# Pairing with the strand edges of a minor curlin subunit

An exposed β-strand offers a row of backbone hydrogen-bond donors and acceptors that water satisfies perfectly well. A binder has to displace that water, meet those groups in register, and find room for the side chains that the pairing brings together. That is the problem posed by this site on the minor curlin subunit from Pseudomonas.

Target sequence: MNTPTAALLCLLALCVSAGVRADDLMENDDLAPNSADLGELPPPVGQQALIDQNGQVNLALLSQNGQSLLGKIVQSGSNQEAYILQQGSDLMALITQNGSGNAASITQTGSHNRAQISQNGNNNDASIEQAGTGLQSAVSQSGNGMSVSVKQYR

Starting minibinder, 72 residues: SSVHIKIDEKDIVESYLKVELRNDGYVYIYYRARDKNGKIVTVYLKLPYTPGKKLTVTVREGDGVYLDVKIN

Predicted complex (target, then binder):
């Protein structure tokens, strides 16, 4: 019988600038301000891997080869898979999954790359592949049965 | 369906790509890049998307920026 494992909280906090201002942004088709911009963060210190699983039958795999690497997987729910592979330096990857049956994969090679996947719902599939330097990408899925593959090269 | 965008900008040094699915029948794609001289390139796409379809977004940066979107 599996019991939930106590969560280990990583202190790599994403800072949100506190500014309440009148704003001229168009809300229909404009992009929202980026509140999870990993590109603003300094290079990671050493190799850091954090896996925070809550629920049942979640699979996380995180593989790092290099220096100044941060990988984080946060899973809440059931029957979810998350996979991070980092090869190089100054790489950051974050996967957050909430729901059931979601699958996420991040592969980064090179230097100064940032990737984030956020899945909220069920049976969503997302992947990010980055090869190069100074690449940032984010995938956000809210709903069910959605499939996205992102490939970024320089 | 597919979208192919070519931008005659070289020497990209930093780029950002966001792909968002909001369960409203669309995919939202935002691309922003900066070249070595500080010039900014921005692309925004809002495309119809039906759950169950495979969305592939590919960005290549070299002697130009190539952004390809496939939904099948």
């Amino acid at each position: 019988m599996n019991t939930p494992t106590a969560a280990l909280l990583c202190l790599l906090a994403l800072c949100v600038s506190a500014g309440v201002r009148a704003d001229d942004l168009m809300e229909n088709d404009d992009l929202a301000p980026n509140s999870a911009d990993l590109g603003e963060l300094p290079p990671p210190v050493g190799q850091q891997a954090l896996i925070d699983q809550n629920g049942q039958v979640n699979l996380a795999l995180l593989s790092q080869n290099g220096q100044s690497l941060l990988g984080k997987i946060v899973q809440s729910g059931s029957n979810q898979e998350a996979y991070i592979l980092q090869q190089g330096s100054d790489l950051m990857a974050l996967i957050t999954q909430n729901g059931s049956g979601n699958a996420a994969s991040i592969t980064q090679t090179g230097s100064h790359n940032r990737a984030q996947i956020s899945q909220n719902g069920n049976n969503n599939d997302a992947s990010i592949e980055q090869a190069g330097t100074g690449l940032q990408s984010a995938v956000s899925q809210s709903g069910n049965g959605m499939s996205v593959s992102v490939k970024q090269y320089r | 369906s597919s979208v192919h965008i070519k931008i005659d900008e070289k020497d990209i040094v930093e780029s950002y790509l966001k792909v968002e699915l909001r369960n409203d029948g669309y995919v939202y794609i935002y691309y922003r890049a900066r070249d070595k001289n500080g010039k900014i390139v921005t692309v925004y796409l809002k495309l119809p998307y039906t759950p169950g379809k495979k969305l592939t977004v590919t960005v290549r940066e070299g002697d130009g920026v190539y952004l390809d979107v496939k939904i099948n």

All the structures and binding verdicts here come from computation, with no experimental measurement behind them.

The binder engages two target strands. Its strand 2 and the following loop pair with the target from Gly134 to Ser142, while its strand 5 pairs with Ser147 to Tyr153. Each mutant carries one or more binder swaps and is compared with the current lead from which it is made, initially the starting design.

## 1. N23D

Binder Asn23, in the loop after strand 2, makes a backbone hydrogen bond with target Ser142 and rests against Gly143 and Met146. Swapping it for aspartate is predicted to be harmful, and the swap is dropped. Asp23 keeps the same contacts, so they do not explain the loss, though partly desolvating a carboxylate may be the cost.

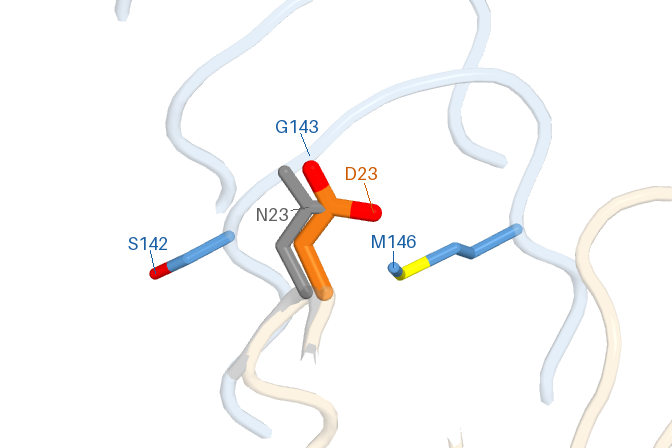
N23D beside target Ser142, Gly143 and Met146, with the old side chain gray, the new one orange and target residues blue. Throughout, dashed lines are the polar contacts of just the one model drawn; a bond that most other predictions lack is treated as absent in the text.

## 2. L17D

Binder Leu17, on strand 2, pairs with the backbone of target Gln136 and Ala138 and lays its side chain against Ser137 and Gln152. With aspartate here, predicted affinity is far lower, so leucine stays. Asp17 preserves the pairing and even adds hydrogen bonds to Ser137 and Gln152. These probably fail to repay the cost of taking a charge out of water.

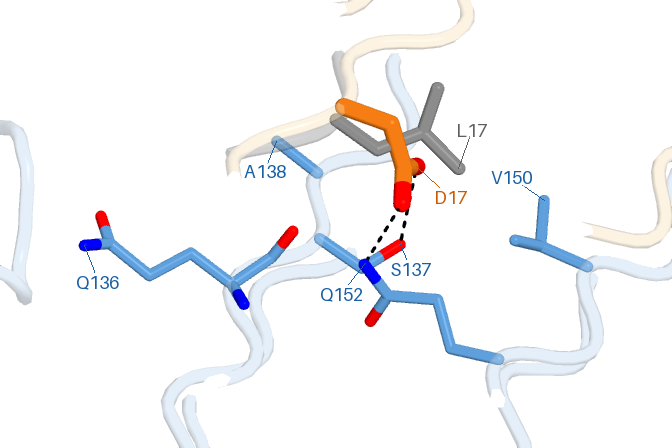
L17D among target Gln136, Ser137, Ala138, Val150 and Gln152.

## 3. V19Y

Further along strand 2, binder Val19 pairs with target Ala138 and Ser140 and touches Val150. Tyrosine is predicted to be severely damaging and is not kept. The mutant cannot be placed on the target with confidence, leaving no contacts to interpret. The ring may simply be too large for a space that accommodates valine.

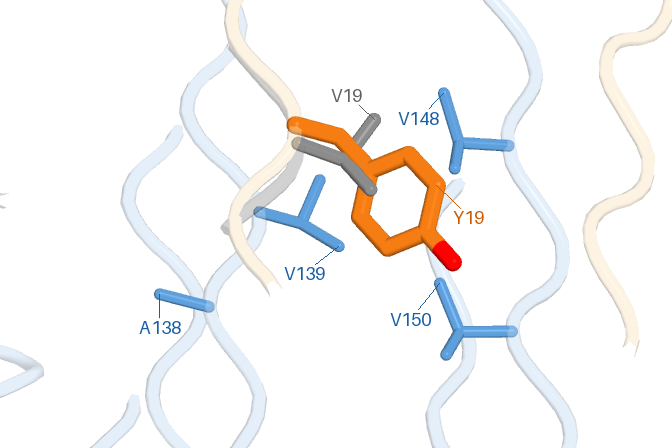
V19Y with target Ala138, Val139, Val148 and Val150.

## 4. T56I

Binder Thr56, on strand 5, only grazes target Ser149. The swap to isoleucine is expected to help, and this mutant becomes the current lead. Ile56 makes equally little contact, and binder Tyr30 loses its contact with target Leu31, so the interface offers no clear explanation. Isoleucine keeps the β-branching that suits a strand and may steady the binder's own sheet.

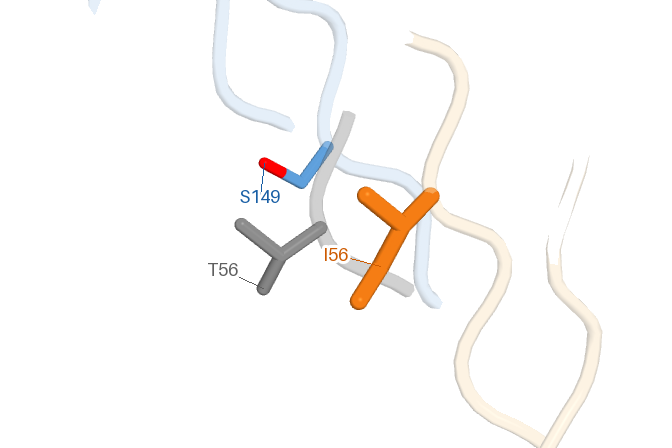
T56I next to target Ser149.

## 5. L17D

In the Ile56 background, binder Leu17 still pairs with target Gln136 and Ala138 and leans on Ser137 and Gln152. Aspartate is again computed to be strongly unfavorable, and the lead stands. The hydrogen bonds to Ser137 and Gln152 reappear, but now the binder shifts and its Ile12 no longer lies against target Arg154. The repeated penalty suggests a problem with aspartate itself at this position.

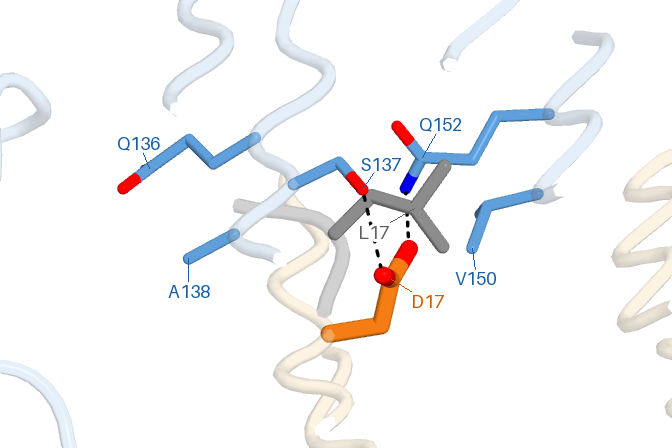
L17D in the Ile56 background, with target Gln136, Ser137, Ala138, Val150 and Gln152.

## 6. E61D

Binder Glu61, on strand 5, pairs with target Tyr153 and lies along Arg154, forming a salt bridge. Shortening it to aspartate is expected to hurt, so the lead retains glutamate. Asp61 holds the backbone bond and the salt bridge but gives up the packing on Arg154, as does binder Ile12. The missing methylene plausibly loosens this end of the interface, despite new hydrogen bonds from binder Ser15.

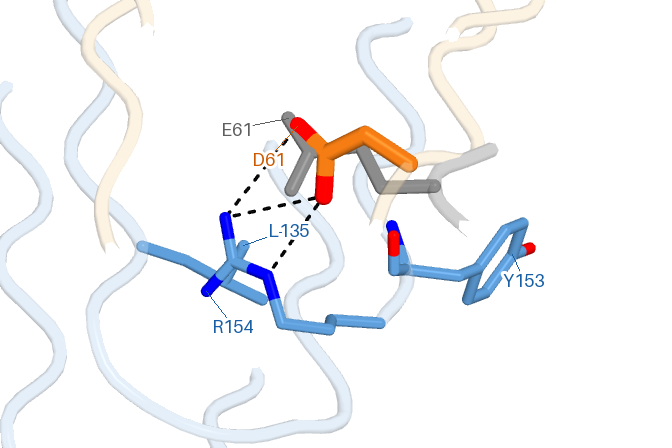
E61D near target Leu135, Tyr153 and Arg154, with the old binder superposed on the new pose.

## 7. L17N

This mutant puts asparagine in place of binder Leu17, the neighbor of target Ser137 and Gln152. The swap is predicted to be tolerated, with essentially no change, and the lead keeps leucine. Asn17 maintains the strand pairing and hydrogen-bonds to target Ser137, Gln152 and the Gln136 backbone. Asparagine and aspartate are nearly the same shape, so the comparison points to charge as aspartate's problem. The neutral amide can also donate hydrogen bonds, which a carboxylate cannot.

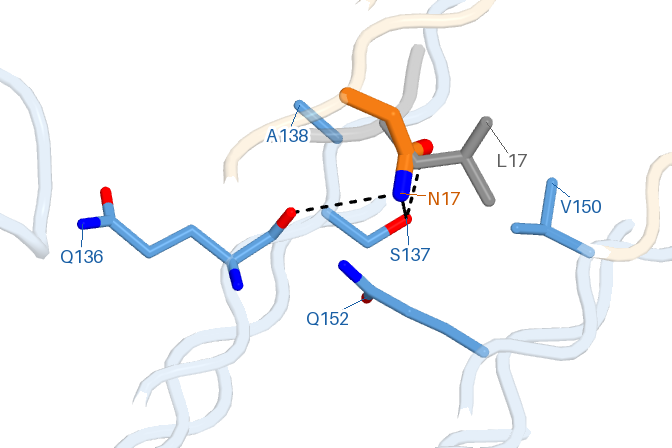
L17N among target Gln136, Ser137, Ala138, Val150 and Gln152.

## 8. V19R

Arginine replaces binder Val19, which sits against target Val150 and pairs with Ala138 and Ser140. Predicted affinity is much lower, and the mutant is set aside. As with tyrosine, no reliable bound arrangement emerges. Both replacements are much larger than valine, making crowding the likely common cause, perhaps compounded here by charge.

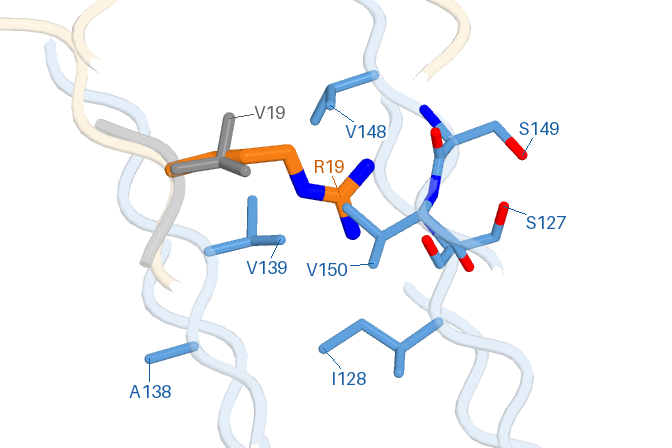
V19R superposed on the earlier design's pose, with target Ser127, Ile128, Ala138, Val139 and Val148 to Val150.

## 9. E14D, S15I and L17D

Three swaps fall on strand 2. In the current lead, binder Glu14 hydrogen-bonds to target His112, binder Ser15 pairs with target Gly134 and Gln136, and binder Leu17 touches target Ser137 and Gln152. The combination is predicted to be very harmful and is discarded.

Asp14 now rests on target Gly134, Ile15 reaches target Leu135 and Arg154, and Asp17 makes its familiar hydrogen bonds, while binder Val19 loses target Val150. L17D could account for the loss by itself, so the other two swaps cannot be judged.

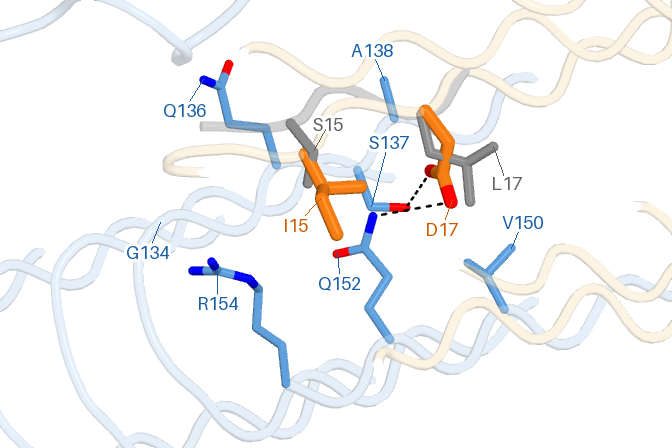
L17D and S15I with target Gly134, Gln136, Ser137, Gln152 and Arg154, the old binder superposed on the new pose.

## 10. Y44P, K54E and E61D

Binder Tyr44, on strand 4, has no persistent target contact. On strand 5, Lys54 brushes target Asp125 and Ser147 to Ser149, and Glu61 pairs with target Tyr153 and salt-bridges to Arg154. Together, the swaps are computed to be favorable, and all three enter the current lead.

The contacts do not show why. Pro44 stays off the target, Glu54 skims Ser147, and Asp61 has only fleeting contact with Tyr153 and Arg154. Removing Lys54 might suit a target strand bearing Lys151 and Arg154, but no swap can be credited individually, and E61D alone is predicted to hurt.

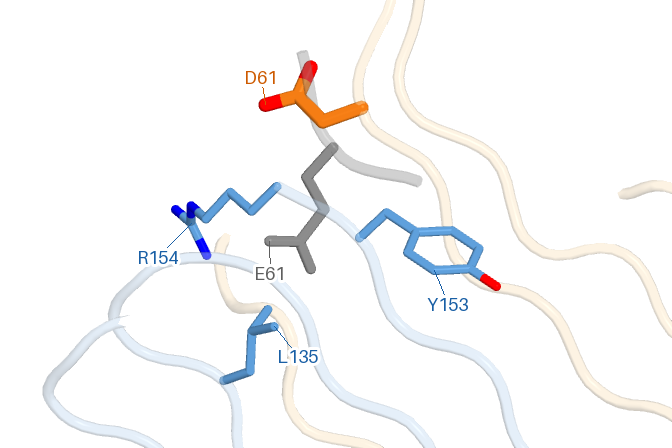
E61D with target Leu135, Tyr153 and Arg154.

## 11. L55F

Binder Leu55, on strand 5, pairs with target Ser147 and Ser149 and nestles against Val148. Phenylalanine is predicted to be damaging, so leucine remains. Phe55 keeps those contacts, but binder Pro51 comes away from target Met146. Accommodating the rigid ring may displace the neighboring loop.

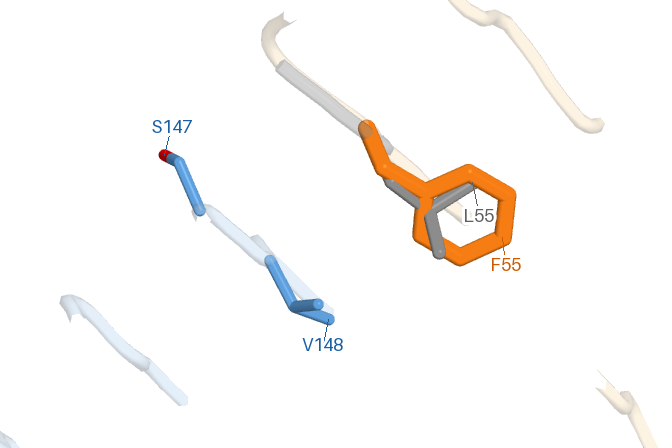
L55F beside target Ser147 and Val148.

## 12. T58M

Binder Thr58, also on strand 5, lies against target Tyr153. Methionine here is expected to hurt badly and is not carried forward. Met58 finds no lasting partner and the binder shifts. Its Asp61 gains a salt bridge to target Arg154, while its Tyr49 and Pro51 both leave target Met146. A short, β-branched residue may be what keeps this strand seated.

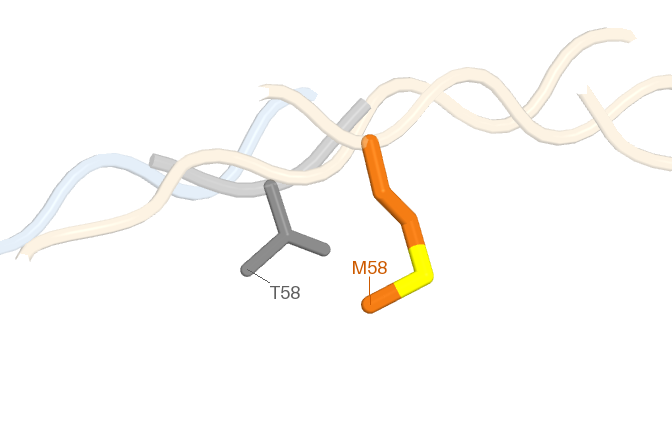
T58M with the old binder superposed on the new pose and no target residue near enough to draw.

## 13. K18L, L55F and R60M

Binder Lys18 makes glancing contact with target Ala138, while binder Leu55 and Arg60 rest on target Val148 and Tyr153, respectively. For the triple mutant, predicted affinity is far lower, and the lead is unchanged. The modelled complex is too uncertain to read. L55F probably contributes, but its smaller penalty alone suggests that the other swaps, or their combination with it, add to the damage.

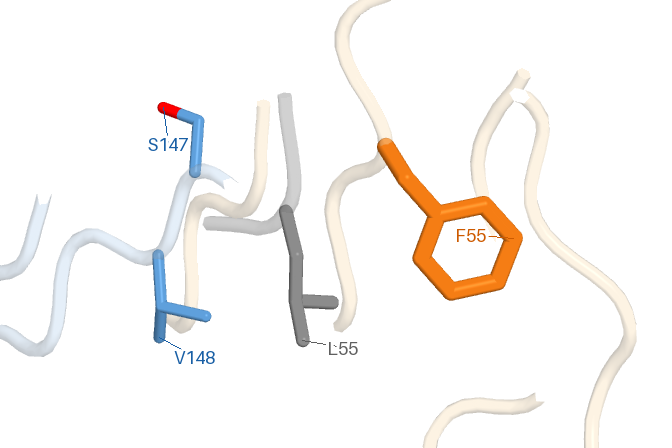
L55F near target Ser147 and Val148, with the mutant superposed on the earlier design's pose.

## 14. L55Y, I56S and V57Y

These swaps are consecutive on strand 5. Binder Leu55 and Val57 between them pair with target Ser147, Ser149 and Lys151, and binder Ile56 lightly touches Ser149. The set is computed to be highly unfavorable and is rejected.

None of the new residues holds on to the target, the pose moves, and binder Tyr49 and Pro51 lose target Met146. Positions 55 and 57 point to the same side of the strand, so two tyrosines might pry it away, although Ser56 may share the blame.

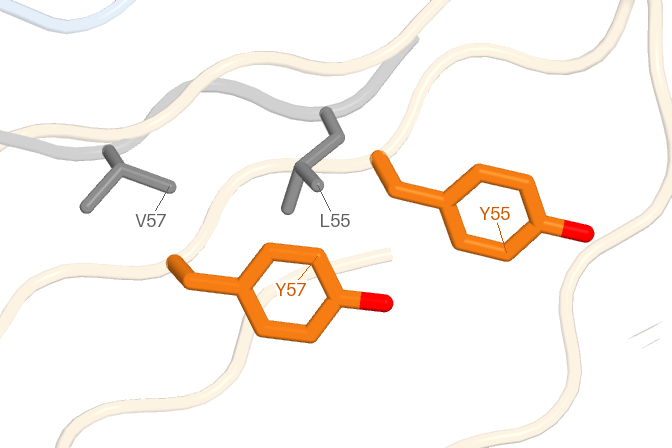
L55Y and V57Y with the old binder superposed on the new pose and no target residue within drawing range.

## 15. V59E

Binder Val59, on strand 5, engages target Lys151 and Tyr153 through its backbone alone. Glutamate is predicted to be advantageous, making this mutant the current lead. Glu59 keeps the pairing, lies against target Gln152, hydrogen-bonds to it, and forms a salt bridge with Arg154. Binder Ile12, Ser15 and Leu17 also recover contacts with target Arg154, Gly134 and Gln152, respectively. The likely advantage is that this carboxylate, unlike Asp17, has a positive partner within reach.

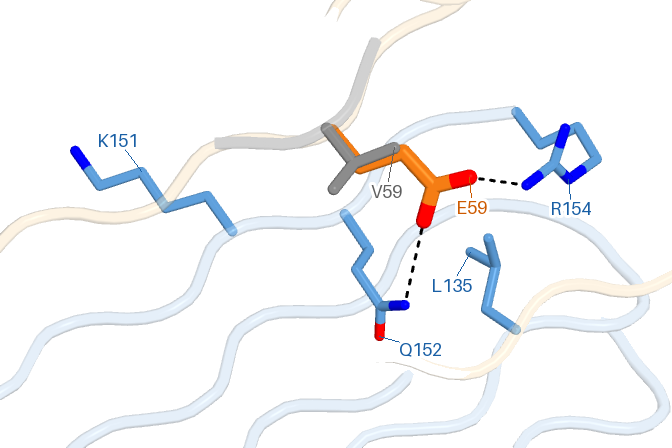
V59E with target Leu135, Lys151, Gln152 and Arg154.

## 16. S15D

In the current lead, binder Ser15 pairs with target Gly134 and Gln136 and hydrogen-bonds to Arg154. Aspartate is predicted to be very harmful, and serine is retained. Asp15 makes its own salt bridge to Arg154, but the bridge from binder Glu59 disappears, along with the backbone bond to Gly134 and the packing of binder Ile12. The two acids appear to compete for one arginine.

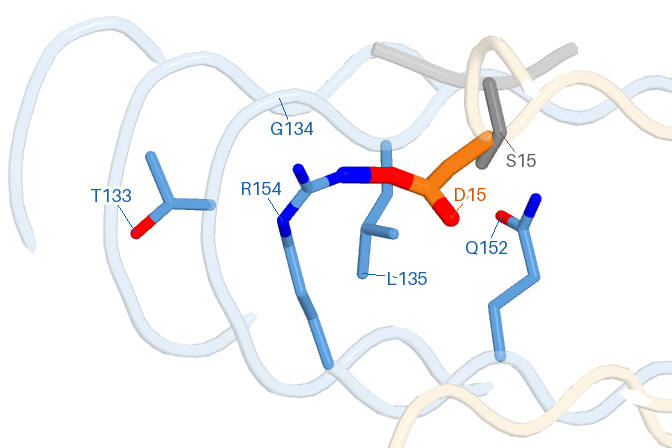
S15D among target Thr133, Gly134, Leu135, Gln152 and Arg154.

## 17. S15F

Phenylalanine replaces binder Ser15, the strand 2 partner of target Gly134, Gln136 and Arg154. This swap is expected to hurt greatly and is not adopted. Phe15 keeps the backbone pairing and rests on Arg154, but the hydrogen bond to that arginine is gone. Binder Ile12 loses Arg154 too, as it does with Asp15, which suggests that a small hydroxyl side chain lets these neighbors fit around the arginine.

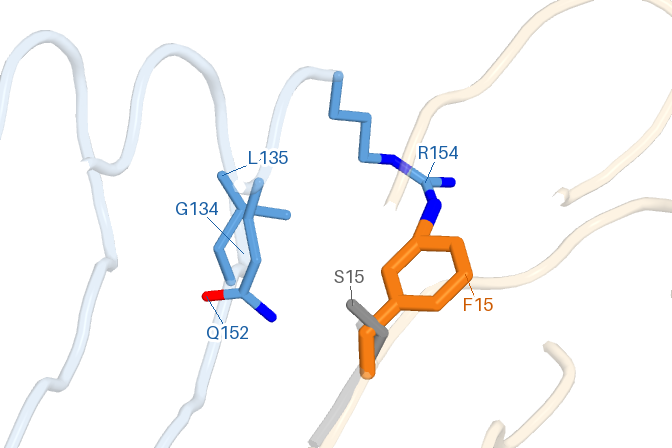
S15F with target Gly134, Leu135, Gln152 and Arg154.

## What this target wants from a binder

The best design is mutant 15, carrying Y44P, K54E, T56I, V59E and E61D. Its predicted affinity is far higher than the starting design's, and its interface is modelled with confidence.

Final sequence: SSVHIKIDEKDIVESYLKVELRNDGYVYIYYRARDKNGKIVTVPLKLPYTPGKELIVTERDGDGVYLDVKIN

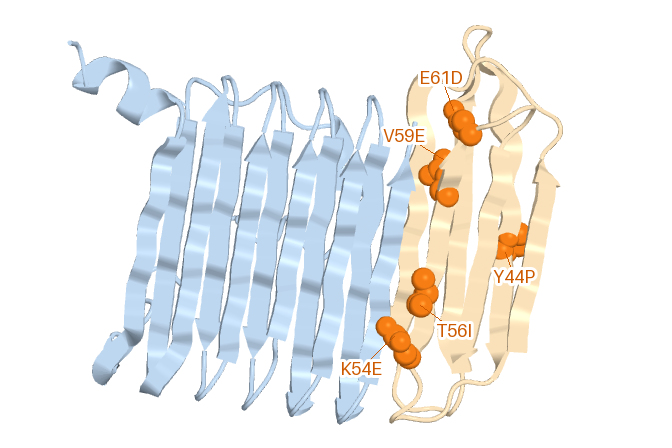
The final complex, with the target pale blue, the binder pale orange and side chains that differ from the start as orange spheres.

The predictions favor a binder that pairs with both target strands, through binder positions 15, 17, 19, 21 and 23 on one side and 55, 57 and 59 on the other. Over target Met146, Val148 and Val150, they favor modest aliphatic side chains, supplied by binder Leu17, Val19, Leu21 and Leu55, with Tyr49 and Pro51 also covering Met146. Neutral asparagine is tolerated at binder position 17 and preferred to aspartate at 23. Along strand 5, isoleucine is favored at 56, and threonine at 58 against target Tyr153.

Around target Gln152 and Arg154, the preferred arrangement is polar, with glutamate at binder position 59, a small serine at 15 and Ile12 packed alongside. An acid at 61 also reaches Arg154, though nothing shows aspartate to be better than glutamate there.

The predictions argue against aspartate at binder positions 15, 17 and 23, bulky replacements at 15, 19 and 55, and methionine at 58. An added hydrogen bond or salt bridge is not enough by itself: the favored one comes from a charge that reaches an opposite charge while leaving the backbone pairing and its neighbors' contacts intact.